Designing a nanobody against a DUF3305 domain-containing protein

A helical surface that mixes greasy side chains with glutamate and histidine poses a chemical problem: a binder has to cover the hydrocarbon without leaving buried polar groups short of partners. The target here, a DUF3305 domain-containing protein from Paracoccaceae, presents such a surface, and the binder is a nanobody. All structures and binding effects below are computed estimates that only experiments could confirm.

Target sequence: MSAHPPIPVAVIARSWPPATKWGARVLQPALLMMPAPPLPPRSLMSRSESGVETWFMGVHQLQLHPGDAANLRANLAMSPPSLWVSLSHAEDPEKAELHLVTADPFEGEAMATDPGLRVERLPMPEVLIAHIAEFAALFPEEERFLKKRRSGIEAEDPSLSAPRILPGGHRPGQRRTEAEVAKLTPAGLPRSQRVQR

Starting nanobody: DVQLVESGGGVVQPGGSLRLSCVASGYTISDDTVGWYRQAPGKEREKVAHILSSGTTIYADSAKGRFTISRDESKNTVYLQMNSLRPEDTAAYYCRAINLRLAALYWGQGTLVTVSS

Predicted complex (target, then binder):
Amino acid sequence: MSAHPPIPVAVIARSWPPATKWGARVLQPALLMMPAPPLPPRSLMSRSESGVETWFMGVHQLQLHPGDAANLRANLAMSPPSLWVSLSHAEDPEKAELHLVTADPFEGEAMATDPGLRVERLPMPEVLIAHIAEFAALFPEEERFLKKRRSGIEAEDPSLSAPRILPGGHRPGQRRTEAEVAKLTPAGLPRSQRVQR
Amino acid sequence: DVQLVESGGGVVQPGGSLRLSCVASGYTISDDTVGWYRQAPGKEREKVAHILSSGTTIYADSAKGRFTISRDESKNTVYLQMNSLRPEDTAAYYCRAINLRLAALYWGQGTLVTVSS
């Protein structure tokens, strides 16, 4: 099995009036949408009474690779599972643009150390949590060091907590995998270690 | 108006077989990842079997060798063939579809399977 088809993820950013007249309007990633609104990239969506602007920044084609399965499982175990979203040139509204959306926490943290990028960690959409859980299950590693304390049950997929669309006596379940493809490629490098203070 | 409707549950003796069906209406299920889940009284729900949009199948350890998940695109249906049933397979069985294009998770209302000893 090779990589899945790319998954389109729309990014919404906000900016605030500058604190001084010489300050810049800085765009910050604020939320993710699936599916994307039918707008061109870098479209103003709204402006509040206080001058907060909401912008559609564009669509990023999220790619999932088999070699990242362990990192994706680490993400799914977070509270909450997240996507890292970065903008380049966020302090210049005329040049600001969507740079990357990633589900890999190592790649996300590396971006956060790049002074040219504005990075935010945003909650992952529920449908994507479910999808990434199924994708990661295709590529089990021998999890020699994992602490799956429940009898062979993976980290809980938050999308399984309750069916929010269809009421009744329905229940999500948990899954296990016996994917036949076992070969892993090296995890992405460079893994820039952030300078901790 | 999207619905998933499970059917095919019932009462069987140990060693018997049942085929569950999950029929989609209001959209085409063919590109979805579809899973079967079950929940016995007083227990947490658990994954049983999944079929991905690629056609790849994944089974829980408790289902391997006994259950087969399949998709019939012409009938907009996903099946779970359950053979060699045991009393511990007694549960409500639910299907779930993951549709990335519509950004939606769909659940059926469930079908009851009872394996009486």

Numbering runs sequentially along each chain and follows no antibody scheme. Mutations are always in the nanobody, mostly in its binding loops CDR2 and CDR3. Each mutant is built on and compared with the template, the best design so far.

Problem 1. In CDR3, Arg96 forms a salt bridge with the target's Glu134 and a hydrogen bond with its Ser159. Ile98 rests on target Ala130 and His131, and Leu100 on target Ile7 and His131. What does R96G+I98F+L100Y do? Solution: The mutant comes out far behind in the prediction, with no reliable binding pose. Losing the charge pair or crowding the helix with aromatic rings could be responsible, but the effects cannot be separated.

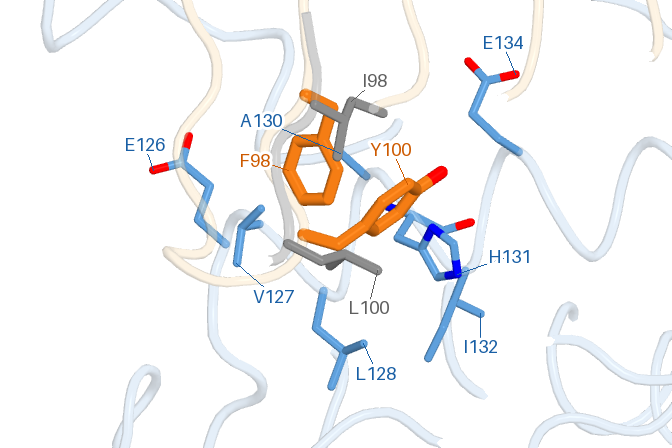
Overlay of L100Y and I98F near target Ala130, His131 and Glu134, with old side chains gray, new ones orange and target residues blue. Throughout, dashed lines are the polar contacts of just the one model drawn; a bond that most other predictions lack is treated as absent in the text.

Problem 2. Further along CDR3, Leu102 grazes the target's Pro35 and Ala104 its Val127, while Leu105 lies against target Glu126, Val127 and Ala130. How does L102M+A104S+L105E fare? Solution: Computed binding goes down sharply, and the pose is uncertain. One possible cause is that Glu105 puts a negative charge on a greasy patch beside the target's own Glu126.

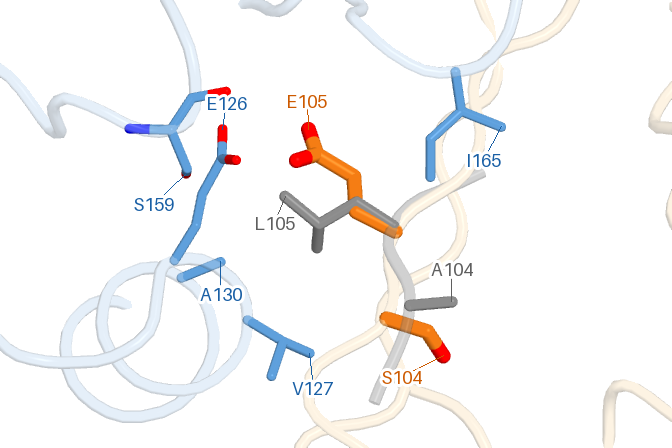
Overlay of L105E and A104S near target Glu126, Val127 and Ala130.

Problem 3. Ser54 in CDR2 only brushes the target's Met1. What follows from S54N? Solution: The mutant ranks worse and cannot be placed with confidence. So faint an original contact does not explain the decline.

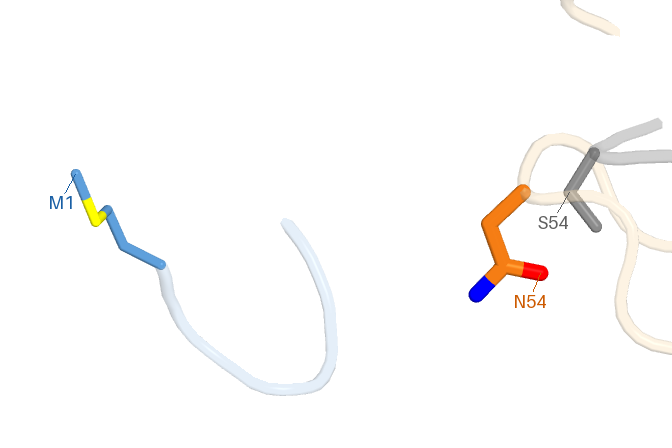
S54N beside target Met1.

Problem 4. Ile98 sits against the target helix at Ala130 and His131. What is the effect of I98T? Solution: It is predicted to diminish binding greatly, and no dependable pose emerges. Threonine keeps the branched shape but is smaller and carries a hydroxyl, so the site probably needs isoleucine's fuller hydrocarbon surface.

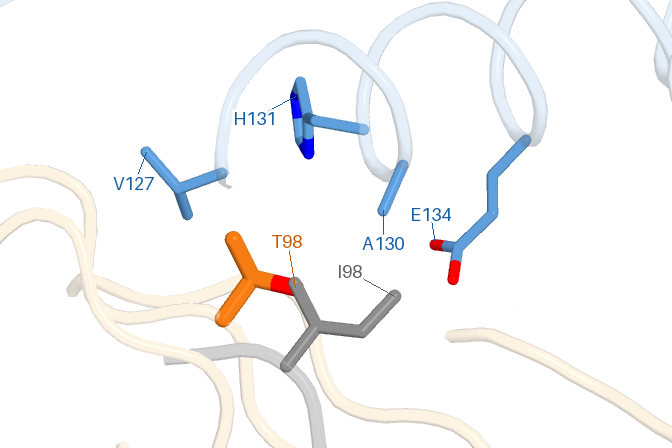
I98T among target Val127, Ala130, His131 and Glu134.

Problem 5. Ile58 in CDR2 leans on the target's Leu138, and Leu102 skims its Pro35. Where does I58A+L102F rank? Solution: It ranks worse than the template, without a settled pose. Alanine may leave the target's Leu138 uncovered, or phenylalanine may fit CDR3 poorly.

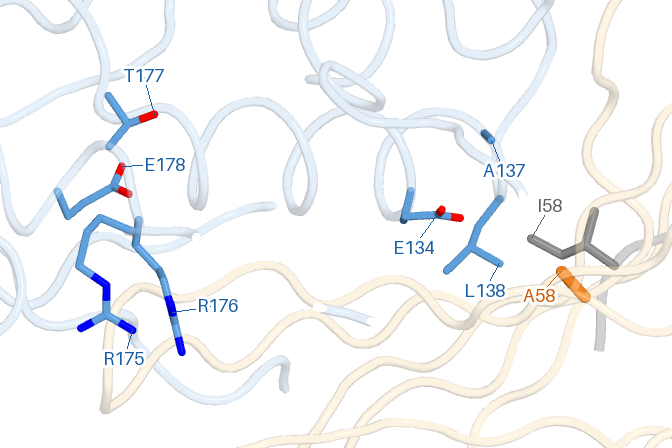
I58A near target Glu134, Ala137 and Leu138.

Problem 6. In CDR2, His50 lies against the target's Glu134 and hydrogen-bonds to it, while Leu52 meets its Leu138. Ile98 covers target Ala130 and His131. What happens with H50N+L52S+I98T? Solution: The prediction puts this mutant far behind and offers no trustworthy pose. I98T does similar harm alone, so the result says little about the two CDR2 mutations.

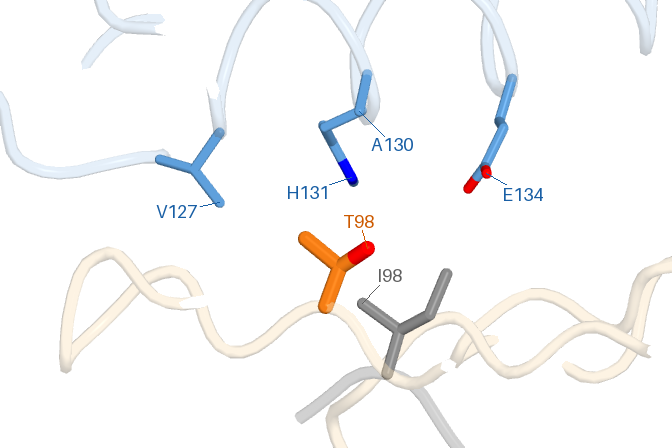
I98T facing target Ala130 and His131.

Problem 7. Ser54 lightly touches the target's Met1, Ile58 presses on its Leu138, and Arg101 in CDR3 just reaches its Pro35. How does S54D+I58A+R101F compare? Solution: It ranks much worse, and its placement is unresolved. I58A is shared with mutant 5, which makes it a suspect, but it is not isolated in either.

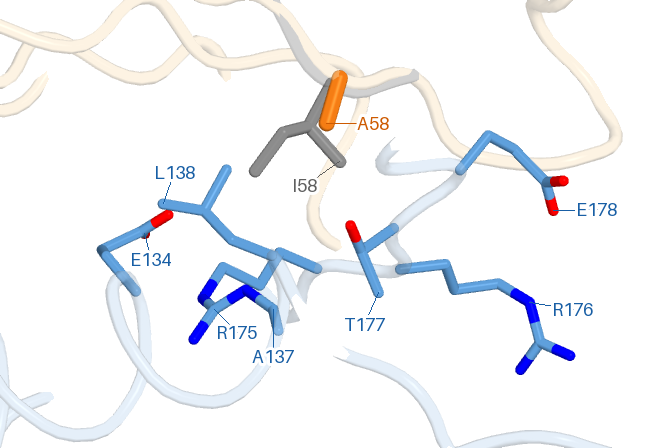
Overlay of I58A near target Ala137 and Leu138.

Problem 8. Ala103 rests on the target's Met34, between Arg101 and Ala104, which graze target Pro35 and Val127 respectively. What does R101N+A103P+A104R do? Solution: Computed binding falls steeply, with no credible pose. Proline restricts the backbone and arginine adds bulk at position 104, so either might distort CDR3.

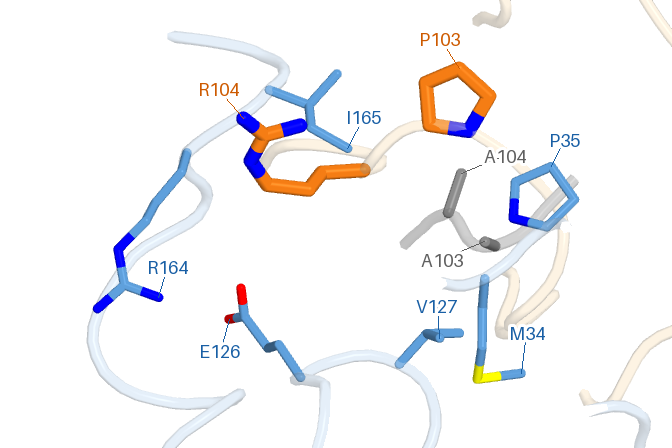
Overlay of A103P and A104R near target Met34, Pro35 and Val127.

Problem 9. The template still has Ile98 against the target's Ala130 and His131. How does I98D fare? Solution: This mutant ranks far worse and lacks a convincing pose. Aspartate is costly to strip of water and would lie near the target's negative Glu134. Together with I98T, it suggests that this position needs a nonpolar side chain.

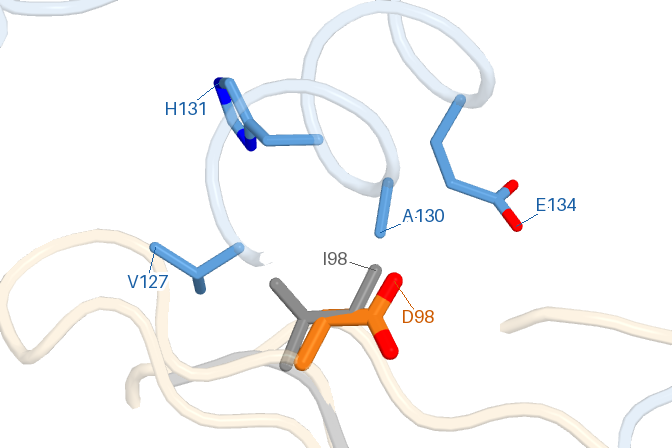
Overlay of I98D near target Ala130, His131 and Glu134.

Problem 10. His50 hydrogen-bonds to the target's Glu134, Ser54 brushes its Met1, and Ile58 lies on its Leu138. What comes of H50N+S54N+I58N? Solution: The mutant comes out ahead in the prediction and becomes the template. In a shifted pose, Asn50 keeps both the hydrogen bond and the packing with target Glu134. Asn54 still only brushes target Met1, and Asn58 lightly touches target Ala137 and Leu138. Neutral amides may suit the surroundings of the glutamate, but these contacts do not clearly explain the gain. Since S54N alone ranks worse, its effect may depend on its neighbors.

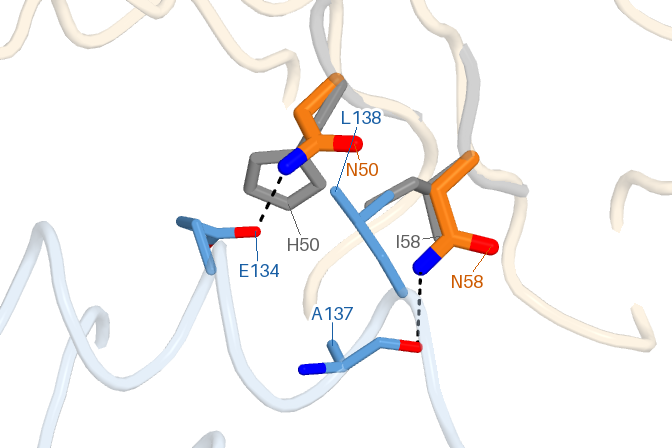
Overlay of I58N and H50N near target Glu134, Ala137 and Leu138.

Problem 11. Ala103 in CDR3 sits against the target's Met34. What is the effect of A103G? Solution: It is predicted to boost binding greatly and is carried forward. Gly103 only skims target Met34, Pro35 and Val127, but the pose moves. Framework Tyr37 gains packing on the target's Leu160, and Arg96 gains a salt bridge to its Asp157 and a hydrogen bond to its Ser159. Removing the methyl group probably gives the loop room or flexibility to settle, so a weaker local contact can serve the whole interface.

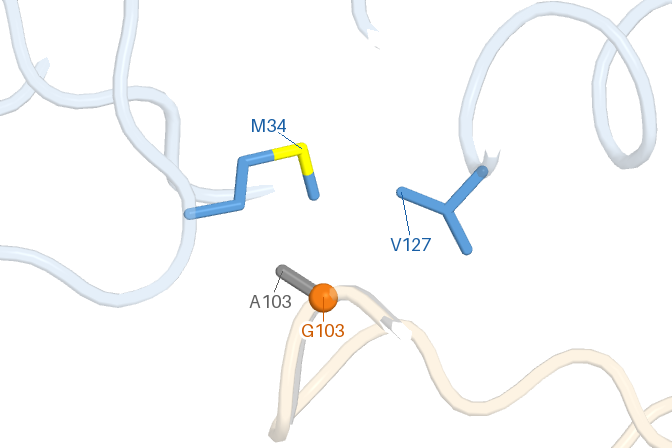
Overlay of A103G beside target Met34 and Val127.

Problem 12. Next door, Ala104 makes only glancing contact with the target's Val127. How does A104M compare? Solution: Computed binding drops a long way. Met104 touches target Val127 no more firmly, and the pose shifts. Tyr37 loses the target's Leu160, Asn50 its packing on target Glu134, and Arg96 its salt bridge to target Asp157. The long side chain seems to unseat the nanobody while adding no useful contact.

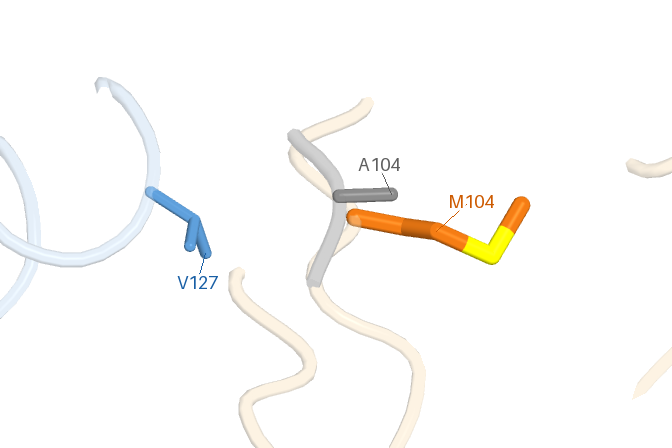
A104M beside target Val127.

Problem 13. In CDR2, Ser53 has no lasting contact with the target, and Thr56 rests on the target's Leu138. What does S53P+T56G do? Solution: The mutant ranks better and becomes the template. Pro53 packs against target Pro5, while Gly56 merely grazes target Met1 and Leu138. As the pose adjusts, Thr33 in CDR1 gains a hydrogen bond to the target's His131, and Leu52 gains packing on its His131 and Glu134. In exchange, Leu105 leaves target Val127 and Ala130, and framework Trp107 leaves target Leu160. A rigid proline and a flexible glycine may together shape CDR2 for a closer fit, though neither can be credited alone.

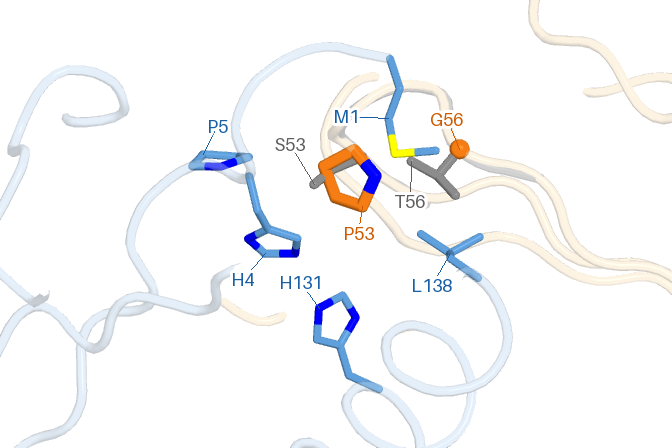
Overlay of S53P and T56G near target Met1, Pro5 and Leu138.

Problem 14. Thr33 now hydrogen-bonds to the target's His131 and lies against its Glu134, while Arg101 skims its Pro35. Where does T33H+R101F rank? Solution: It ranks about level with the template, which stays. His33 keeps threonine's contacts and adds packing on target His131, and Phe101 reaches target Pro8. However, the shifted pose loses Arg96's salt bridge to target Glu134, along with the packing of Ile98 on target His131 and of Leu100 on target Met34. Gains and losses appear to cancel.

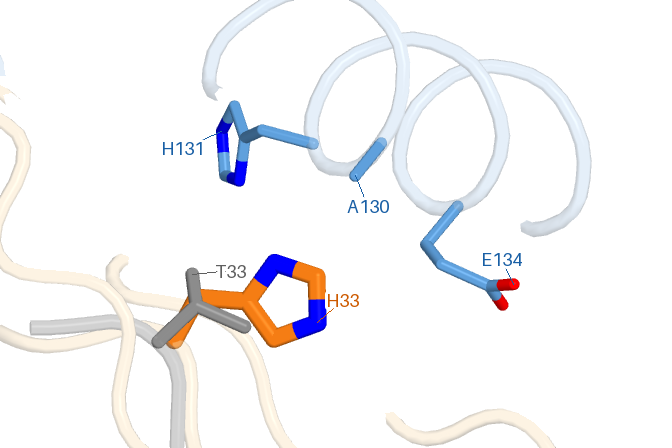
T33H near target Ala130, His131 and Glu134.

Problem 15. Thr33 contacts the target's His131 and Glu134, and Thr57 in CDR2 brushes its Leu138. What follows from T33H+T57L? Solution: Computed binding hardly changes, so the template is kept. His33 again hydrogen-bonds to and packs on target His131, while Leu57 remains marginal. With the pose altered, framework Lys47 gains packing on target Glu134, but Arg96 loses its salt bridge there and Leu100 leaves target Met34 and Val127. Histidine seems tolerated at position 33 without a clear advantage.

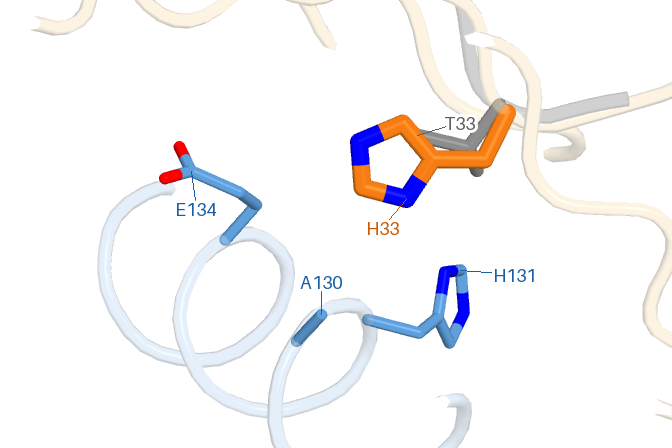
Overlay of T33H beside target His131 and Glu134.

Problem 16. Asp31 in CDR1 makes no regular target contact, Arg101 grazes the target's Pro35, and Gly103 lightly touches its Met34, Pro35, Val127 and Gln193. How does D31Y+R101Y+G103A fare? Solution: The mutant comes out behind in the prediction. Tyr31 finds no steady partner, Tyr101 lies on target Pro8, Thr185 and Pro186, and Ala103 again presses on target Met34. The pose shifts, with Leu100 gaining target Leu128 and Arg96 losing its salt bridge to target Glu134. Given mutant 11, the restored methyl group is the likeliest cause, although the tyrosines may contribute.

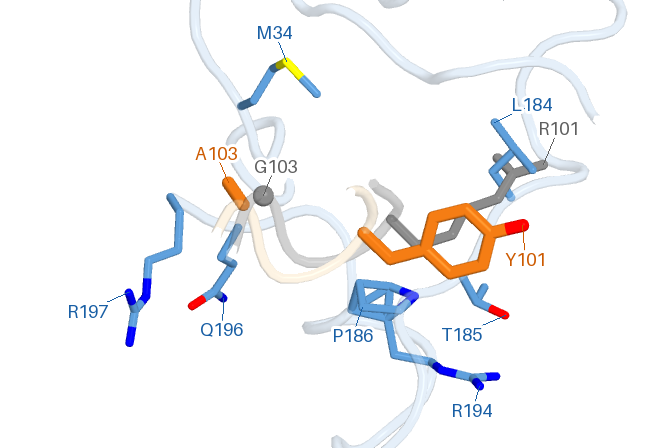
R101Y and G103A near target Met34, Thr185 and Pro186.

Problem 17. Thr57 and Arg101 sit at the fringe, just touching the target's Leu138 and Pro35 respectively. What is the effect of T57L+R101F? Solution: The prediction is essentially a tie, and the template stands. Both new side chains keep the same faint contacts. In the shifted pose, Asn58 gains packing on target Leu138 and Arg96 loses its salt bridge to target Glu134. Extra hydrocarbon probably offers little where it is not buried.

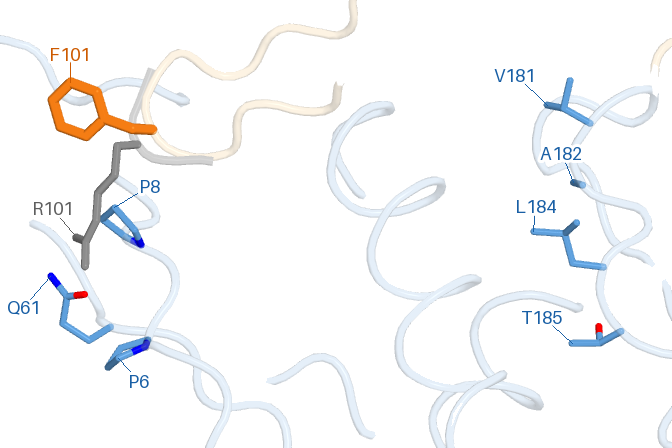
R101F near target Pro6, Pro8, Leu184 and Thr185.

The best design overall is mutant 13, which carries H50N+S53P+S54N+T56G+I58N+A103G. It ranks far better than the starting nanobody, and its interface is predicted with confidence.

Final nanobody: DVQLVESGGGVVQPGGSLRLSCVASGYTISDDTVGWYRQAPGKEREKVANILPNGGTNYADSAKGRFTISRDESKNTVYLQMNSLRPEDTAAYYCRAINLRLGALYWGQGTLVTVSS

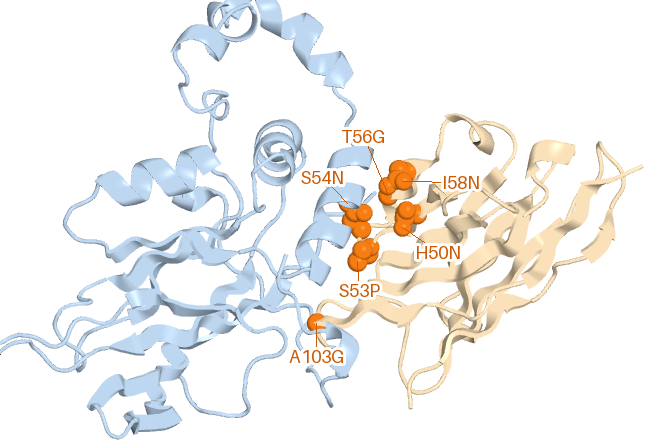
The whole final complex, with the target pale blue, the nanobody pale orange and side chains that differ from the start as orange spheres.

The predictions favor a binder that covers the target's helical face with aliphatic side chains. Ile98, the best-supported requirement, lies on target Val127, Ala130 and His131. Leu100 covers target Ile7, Met34, Val127 and His131, and Leu52 covers target His131, Glu134, Phe135 and Leu138, though neither leucine is tested alone.

They also favor polar partners around the target's Glu134: hydrogen bonds from Asn50 and Asn58, and salt bridges from Lys47 and Arg96. The Arg96 bridge can be lost with little net change when other contacts rearrange. Thr33 supplies a hydrogen bond to target His131, as histidine also can. At the target's N-terminus, Pro53 meets target Pro5, while Asn54 lies against target Met1 and His4 and hydrogen-bonds through its backbone to target Ser2.

Loop shape appears to matter as well, with the predictions preferring glycine at 103, a small alanine at 104, and Pro53 paired with Gly56. They argue against a polar or acidic residue at 98 and added bulk at 103 or 104, and show no benefit from greasier side chains at the fringe positions 57 and 101.